Redesigning a minibinder for an actinomycete VOC family protein

The binder covered a stretch of β-sheet on its target, a VOC family protein from Actinomycetes, together with a short helix on one side and loops on the other. The surface mixed hydrophobic side chains with histidines and arginines. All structures and outcomes here were computed, with the effect of each swap inferred from a predicted complex rather than measured.

Target sequence: MSEWARRRSTSSWTNGRKPSWRAGSRTTAGRLSSQSERGTEVPQHMSQVHHVGITVSDVDASLHFYADLLAGERIGPLDRSGPRIDQVTGYPGVVVRQAFVRPPDGTAVIELLQYVGGSPVVLDPDNGHVGAAHVAITVHDLDAVLVRLQAQGVEAVSDPIVCSAPMEGFRAVYVLDPDRIRVELLQPPGRS

Starting binder, 63 residues: MTEEEREALKEYAYARMDYLIALMLYQFSGDEEEDEKYSKQAEEDLRKVQELEEKHGIPPIYY

The predicted pose of the binder on its target:
């Protein structure tokens, strides 16, 4: 067990001085656009999901799974360590293998993190546990995707749902990634 | 939508993803060399995003 895994329950390394962003102070959203917009009122800025991050046991295996599933570009892995990483993660002395999958159609980037020498605890990914999360991915042809995934040994949680009017053609199923984390595959009802 | 508009949206999406990745690489920079490298990459990627927004009349999504 690495030293950082043994020490991660201690969170006092920032106690000498609280940075404002860690003290829970309110953050005012930035405003940029009023000079460039047309119309009579300035629209409010909207937050959006930046990316999805997944902690994985083997970043190379997870890259293979997610890049194949999304037909996406693999970026990394890169070994990351240093004081900024220690601060951001809360794990002094940590080494992280960081990688990304960039989908070709401009949807959200998936970030994959492997904590080198990390905790031996693999969370039970049963979807009944509080804190479980999943990524949902739209697919054009769910049956074709499932055939490909089955050939790779990927497990599905069930047969896909099949819907009638008004949701005809809607299909969905969970599959399990290399760490048995749920990934939802969605085929929307026919193109509208 | 024209094929030209479709290609522009695709190009914009890729540029935004480059910027997002650069920010995450910067966040995890381990020394001054990585810090400078990825902050410069993020600045360049942001300029590309902004150029595409101006060129195609796309309002910025996040600031």
């Amino acid at each position: 067990m690495s030293e950082w895994a043994r020490r991660r329950s201690t969170s006092s390394w920032t106690n000498g001085r609280k940075p404002s962003w860690r003290a829970g102070s309110r953050t005012t959203a930035g405003r940029l656009s009023s000079q460039s917009e047309r119309g009579t009122e300035v629209p409010q800025h909207m937050s959006q999901v930046h990316h999805v991050g997944i902690t994985v046991s083997d970043v190379d295996a997870s890259l293979h799974f997610y890049a194949d599933l999304l037909a996406g570009e693999r970026i990394g892995p890169l070994d990351r360590s240093g004081p900024r990483i220690d601060q951001v993660t809360g794990y002094p002395g940590v080494v992280v293998r960081q990688a990304f999958v960039r989908p070709p159609d401009g949807t959200a980037v998936i970030e994959l993190l492997q904590y080198v020498g990390g905790s031996p605890v693999v969370l039970d990914p049963d979807n009944g546990h509080v804190g479980a999360a999943h990524v949902a991915i739209t697919v054009h042809d769910l049956d074709a995707v499932l055939v490909r995934l089955q050939a790779q040994g990927v497990e599905a949680v069930s047969d896909p749902i099949v819907c009638s009017a008004p949701m005809e053609g809607f299909r969905a199923v969970y599959v399990l990634d290399p760490d048995r984390i749920r990934v939802e595959l969605l085929q929307p009802p026919g193109r509208s | 939508m024209t094929e030209e508009e479709r290609e522009a949206l695709k190009e914009y999406a890729y540029a935004r993803m480059d910027y997002l990745i650069a920010l995450m690489l910067y966040q995890f920079s381990g020394d001054e060399e990585e810090d400078e490298k990825y902050s410069k990459q993020a600045e360049e990627d942001l300029r590309k995003v902004q150029e595409l927004e101006e060129k195609h009349g796309i309002p910025p999504i996040y600031y």

The binder's first helix lay across the sheet, with Phe28 at its tip, while Glu34 and Asp35 in its second helix paired with the target's Arg80 and Arg84, respectively. Each mutant was built on the best design so far, called the template, and compared with it.

Lys10Arg made the predicted interaction neither stronger nor weaker. Both side chains, early in the first helix, only grazed the target's Pro104, and the swap kept the positive charge.

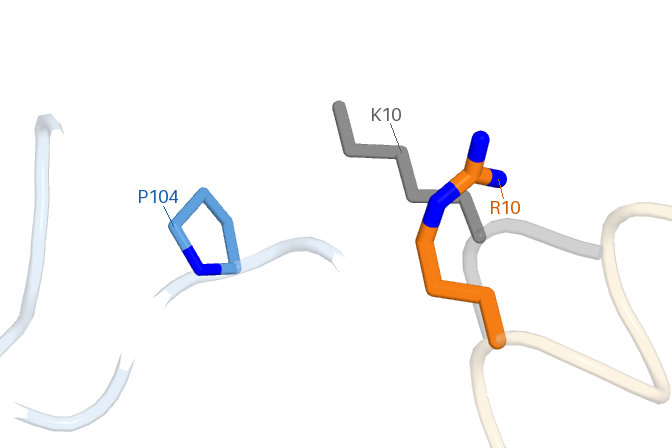
Lys10Arg beside the target's Pro104, with the old side chain gray, the new one orange and target residues blue. Dashes in these pictures mark polar contacts in a single prediction; only those that persist from model to model count as bonds in the text.

The Phe28Ser + Ser29Trp + Gly30Lys mutant showed poorer modelled binding and could not be placed reliably. Binder Phe28 had packed against the target's Arg80, Ile85, Val96, Gln98 and Leu113. Serine would leave that pocket largely empty, and the other swaps may have crowded the turn after the helix.

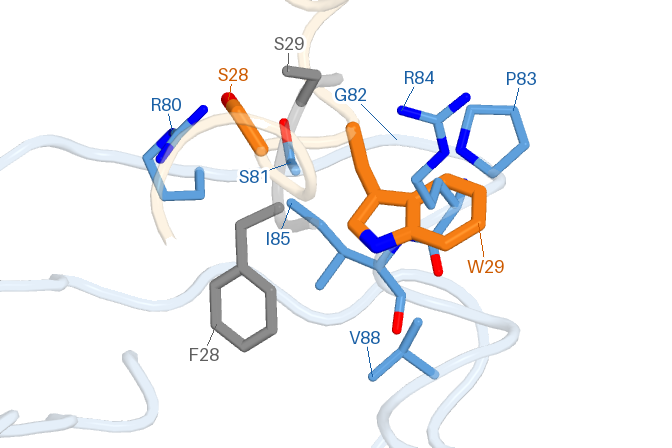
Phe28Ser + Ser29Trp laid onto the template's pose, near target residues including Arg80, Arg84 and Ile85.

Predicted affinity went down for Arg16Asn + Asp18Arg + Asp35Tyr + Tyr63Leu, again without a trustworthy pose. In the template, Arg16 had hydrogen-bonded to target Gln48, and Asp18 and Asp35 had formed salt bridges with target Arg102 and Arg84; binder Tyr63 made no lasting contact. Facing target Arg102 with another arginine was a plausible, though unisolated, cause.

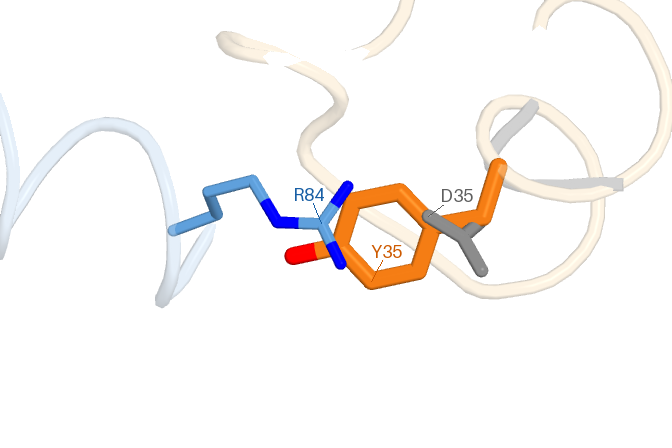
Asp35Tyr laid onto the template's pose, beside the target's Arg84.

Ala13Asn + Leu20Ile + Asp35Ala strengthened the predicted interaction, and this mutant became the template. Binder Ile20 kept leucine's contact with target His50 and added Val109, while binder Asn13 only brushed target Gly106, on which alanine had packed. Binder Ala35 rested against target Arg84 in place of the salt bridge. The binder shifted, and the backbone of its Ser29 and Gly30 now hydrogen-bonded to that arginine, perhaps compensating. No single swap could be credited.

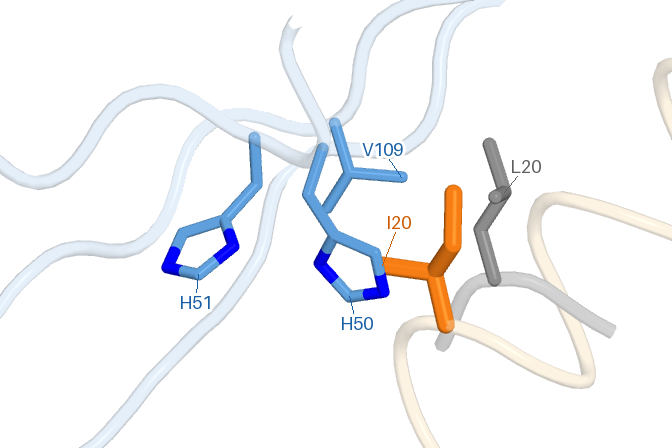
Leu20Ile with the target's His50, His51 and Val109.

Tyr62Ala left modelled binding about unchanged and was not kept. This tail position barely reached target Met46 with either side chain, so the ring apparently contributed little. A new backbone hydrogen bond from binder Tyr63 to target His50 brought no evident benefit.

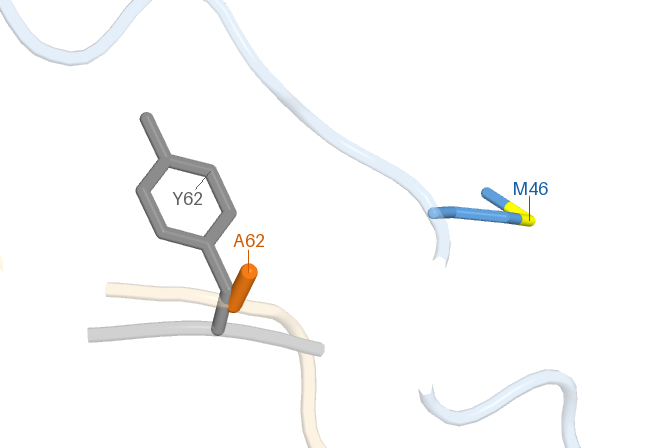
Tyr62Ala near the target's Met46, with the old binder laid onto the new pose.

With Phe28Leu, predicted affinity stayed about the same, and the template kept phenylalanine. Leucine still packed on the target's Arg80, Ile85 and Gln98 but lost Thr89, Val96 and Leu113, while binder Met24 gained packing nearby. The pocket seemed to accept a smaller hydrophobic group without needing an aromatic ring.

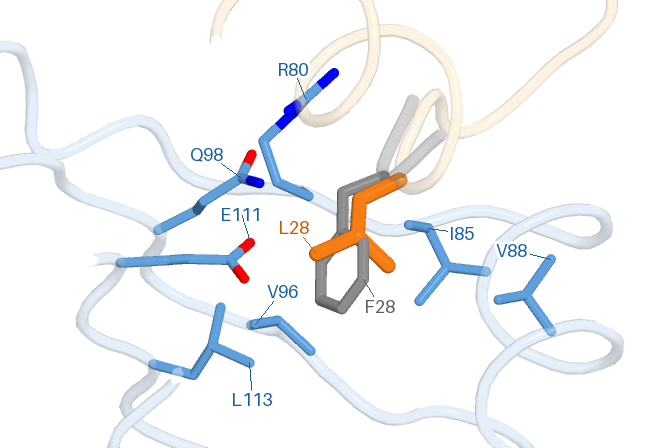
Phe28Leu among target residues including Arg80, Ile85, Val96, Gln98 and Leu113.

Met17Phe + Met24Leu + Ser29Leu + Ile61Asp made the predicted interaction far weaker, with no dependable pose. Binder Met17 had fitted against the target's Arg102, Gly106, Thr107 and Val109, where a rigid ring might not fit, and leucine at 29 may have crowded the turn. The other swaps altered packing on target His51 and Phe100 (position 24) and Gln48 (position 61), so the cause remained uncertain.

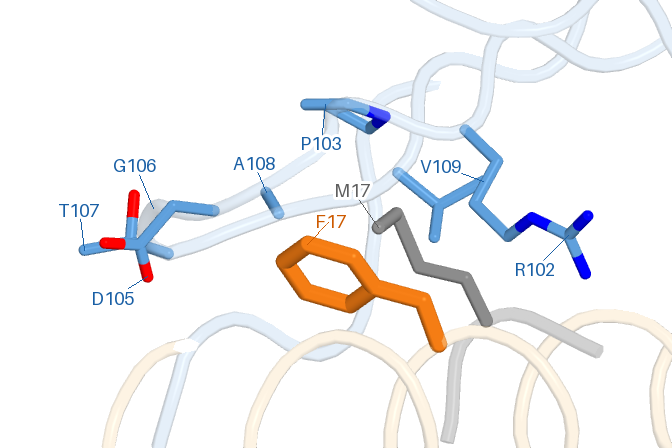
Met17Phe with target residues including Arg102, Gly106, Thr107 and Val109.

The Arg16Thr + Phe28Asp + Ile58Met mutant showed much poorer computed binding and no convincing placement. Binder Arg16 had only skimmed target Thr107, and binder Ile58 had no steady contact. Suspicion therefore fell on position 28, since burying a carboxylate beside target Ile85 and Leu113 should be costly.

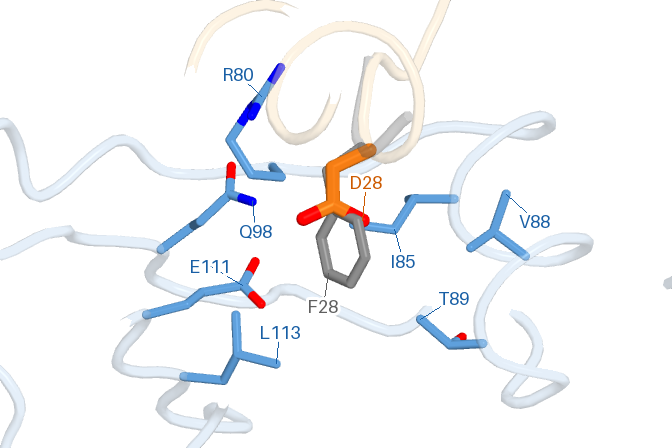
Phe28Asp laid onto the template's pose, among target residues including Arg80, Ile85 and Leu113.

Predicted affinity fell for Asn13Gln + Glu32Arg + Tyr62Leu. Binder Gln13 packed more closely on target Thr107, and binder Leu62 stayed peripheral. However, the salt bridge from binder Glu32 to target Arg84 disappeared, the pose moved, and binder Tyr26 and Ser29 lost their backbone hydrogen bonds to that arginine. The charge reversal probably unsettled this region.

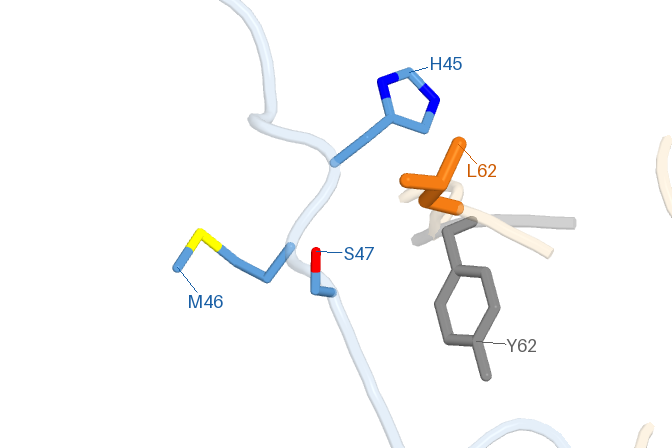
Tyr62Leu near the target's His45, Met46 and Ser47, with the old binder laid onto the new pose.

Arg16Tyr made little difference to the predicted interaction and was set aside. The ring packed on target Thr107, which arginine had hardly touched, and the binder shifted, but the added contact apparently counted for little.

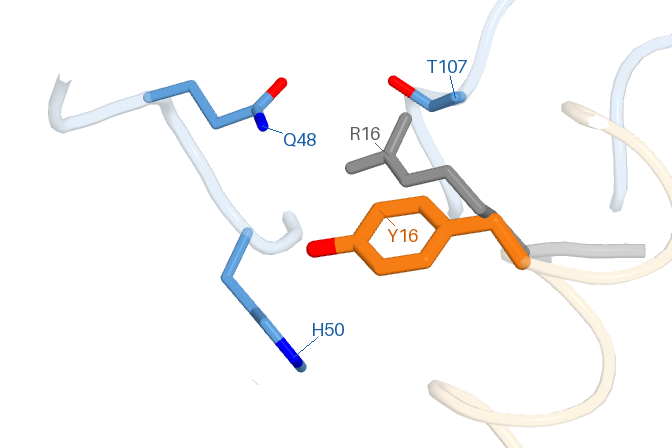
Arg16Tyr with the target's Gln48, His50 and Thr107.

The Gly30Lys + Glu34Trp mutant showed far poorer modelled binding, and its position was unreliable. Binder Gly30 had made a backbone-to-backbone hydrogen bond with target Arg84, and binder Glu34 a salt bridge with target Arg80. Adding bulk and positive charge while removing an acid likely suited neither arginine.

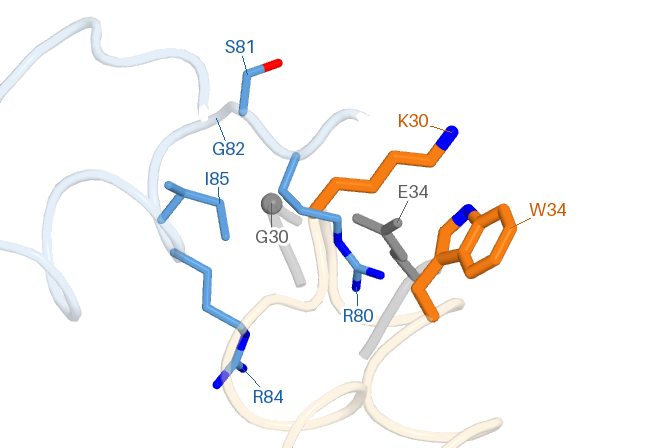
Gly30Lys + Glu34Trp near target residues including Arg80 and Arg84.

Predicted affinity rose for Met17Gln + Met24Leu, which became the template. Binder Gln17 retained most of methionine's packing and added hydrogen bonds to target Arg102 and the backbone of target Pro103 and Gly106. Binder Leu24 reproduced the old contacts with target His51, Phe100 and Gln98. An amide satisfying the loop's polar groups was the likelier explanation, although neither swap was tested alone.

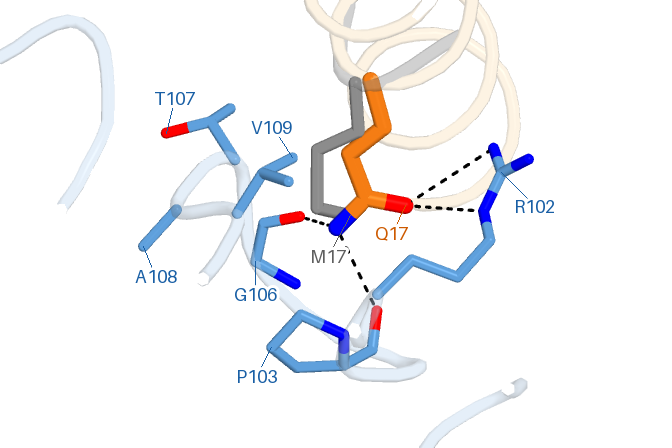
Met17Gln with target residues including Arg102, Pro103, Gly106 and Val109.

Arg16Tyr + Leu23Gln + Ser29Gly + Ile61Leu made the predicted interaction stronger and was carried forward. Binder Gln23 hydrogen-bonded to target His50, which leucine had scarcely reached. Binder Gly29 kept the backbone bond to target Arg84, and contacts at positions 16 and 61 were unchanged. Since Arg16Tyr had been neutral alone, the new hydrogen bond or an easier turn through glycine may have mattered more.

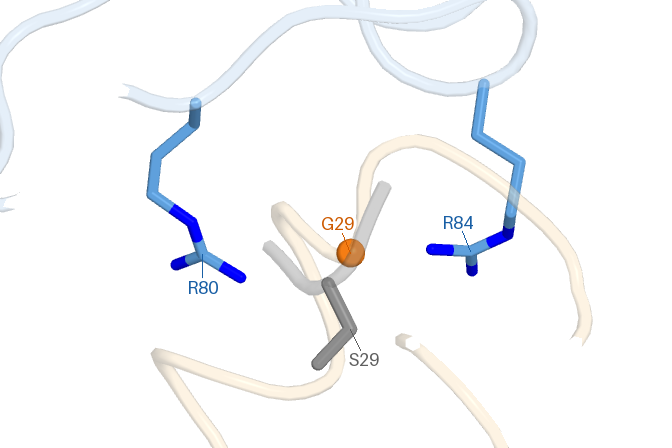
Ser29Gly beside the target's Arg80 and Arg84.

The Tyr12Arg mutant showed better modelled binding and became the template. Neither side chain at this first-helix position steadily touched the target, so direct contacts did not explain the gain. The pose shifted and binder Tyr16 acquired a hydrogen bond to target Gln48, suggesting an indirect effect.

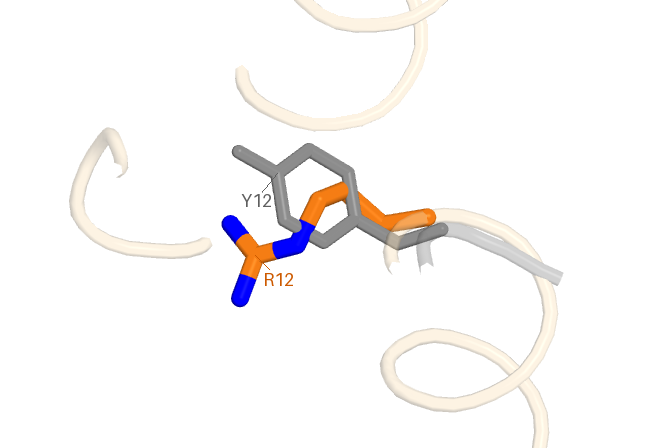
Tyr12Arg, with no target residue close enough to be drawn.

Predicted affinity dropped sharply for Ile20Leu + Gly29Phe + Glu34Gln + Leu61Met, which had no credible pose. The swaps changed residues packing on target His50 and Val109 (position 20) and Thr107 (position 61), removed the acid paired with target Arg80, and put a ring in the turn beside target Arg84. The charge loss and crowding both echoed earlier setbacks, but could not be separated.

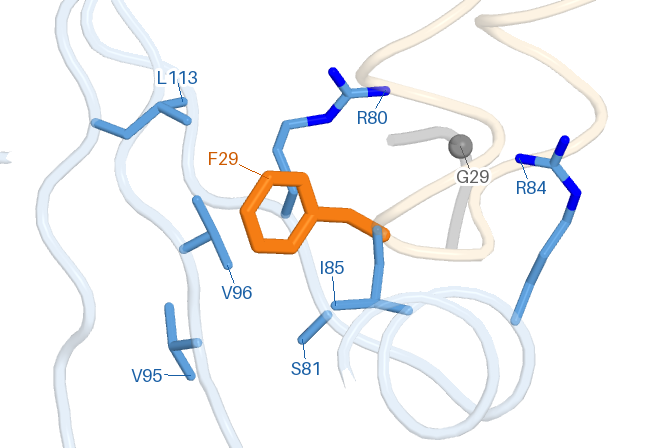
Gly29Phe laid onto the template's pose, near target residues including Arg80, Arg84 and Ile85.

The best design was therefore the Tyr12Arg mutant, which also carried Ala13Asn, Arg16Tyr, Met17Gln, Leu20Ile, Leu23Gln, Met24Leu, Ser29Gly, Asp35Ala and Ile61Leu. Its interface was confidently modelled, and its predicted binding was far better than that of the starting binder.

Final sequence: MTEEEREALKERNYAYQDYIIAQLLYQFGGDEEEAEKYSKQAEEDLRKVQELEEKHGIPPLYY

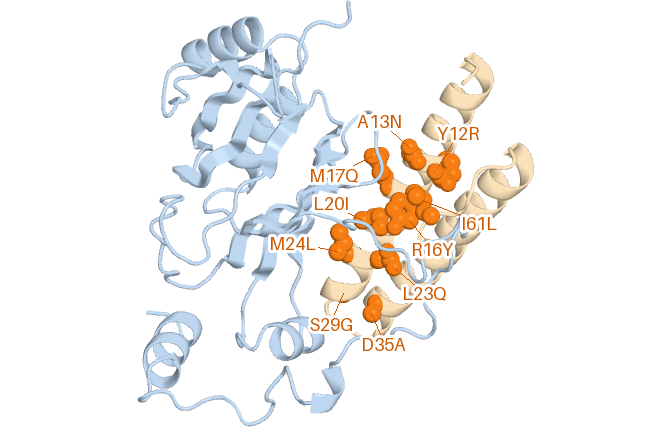
The final complex, with the target pale blue, the binder pale orange and side chains that differ from the start as orange spheres.

The predictions favored a hydrophobic helix face, with binder Ile20, Ile21, Leu24 and Leu25 covering the target's His50, His51, Phe100 and Val109, and phenylalanine or leucine at 28 beside target Ile85. Around it, the better designs had glutamines at 17 and 23, hydrogen-bonding to the target's Arg102 loop and His50, and acids at 18 and 34, facing target Arg102 and Arg80. Small residues at binder positions 29 and 30 accompanied backbone bonding to target Arg84, whereas the acid at 35 was dispensable. The changes to avoid, all inferred from combined swaps, were bulk in that turn, a small polar or charged residue at 28, and lost acids or added positive charge at 18, 32 and 34.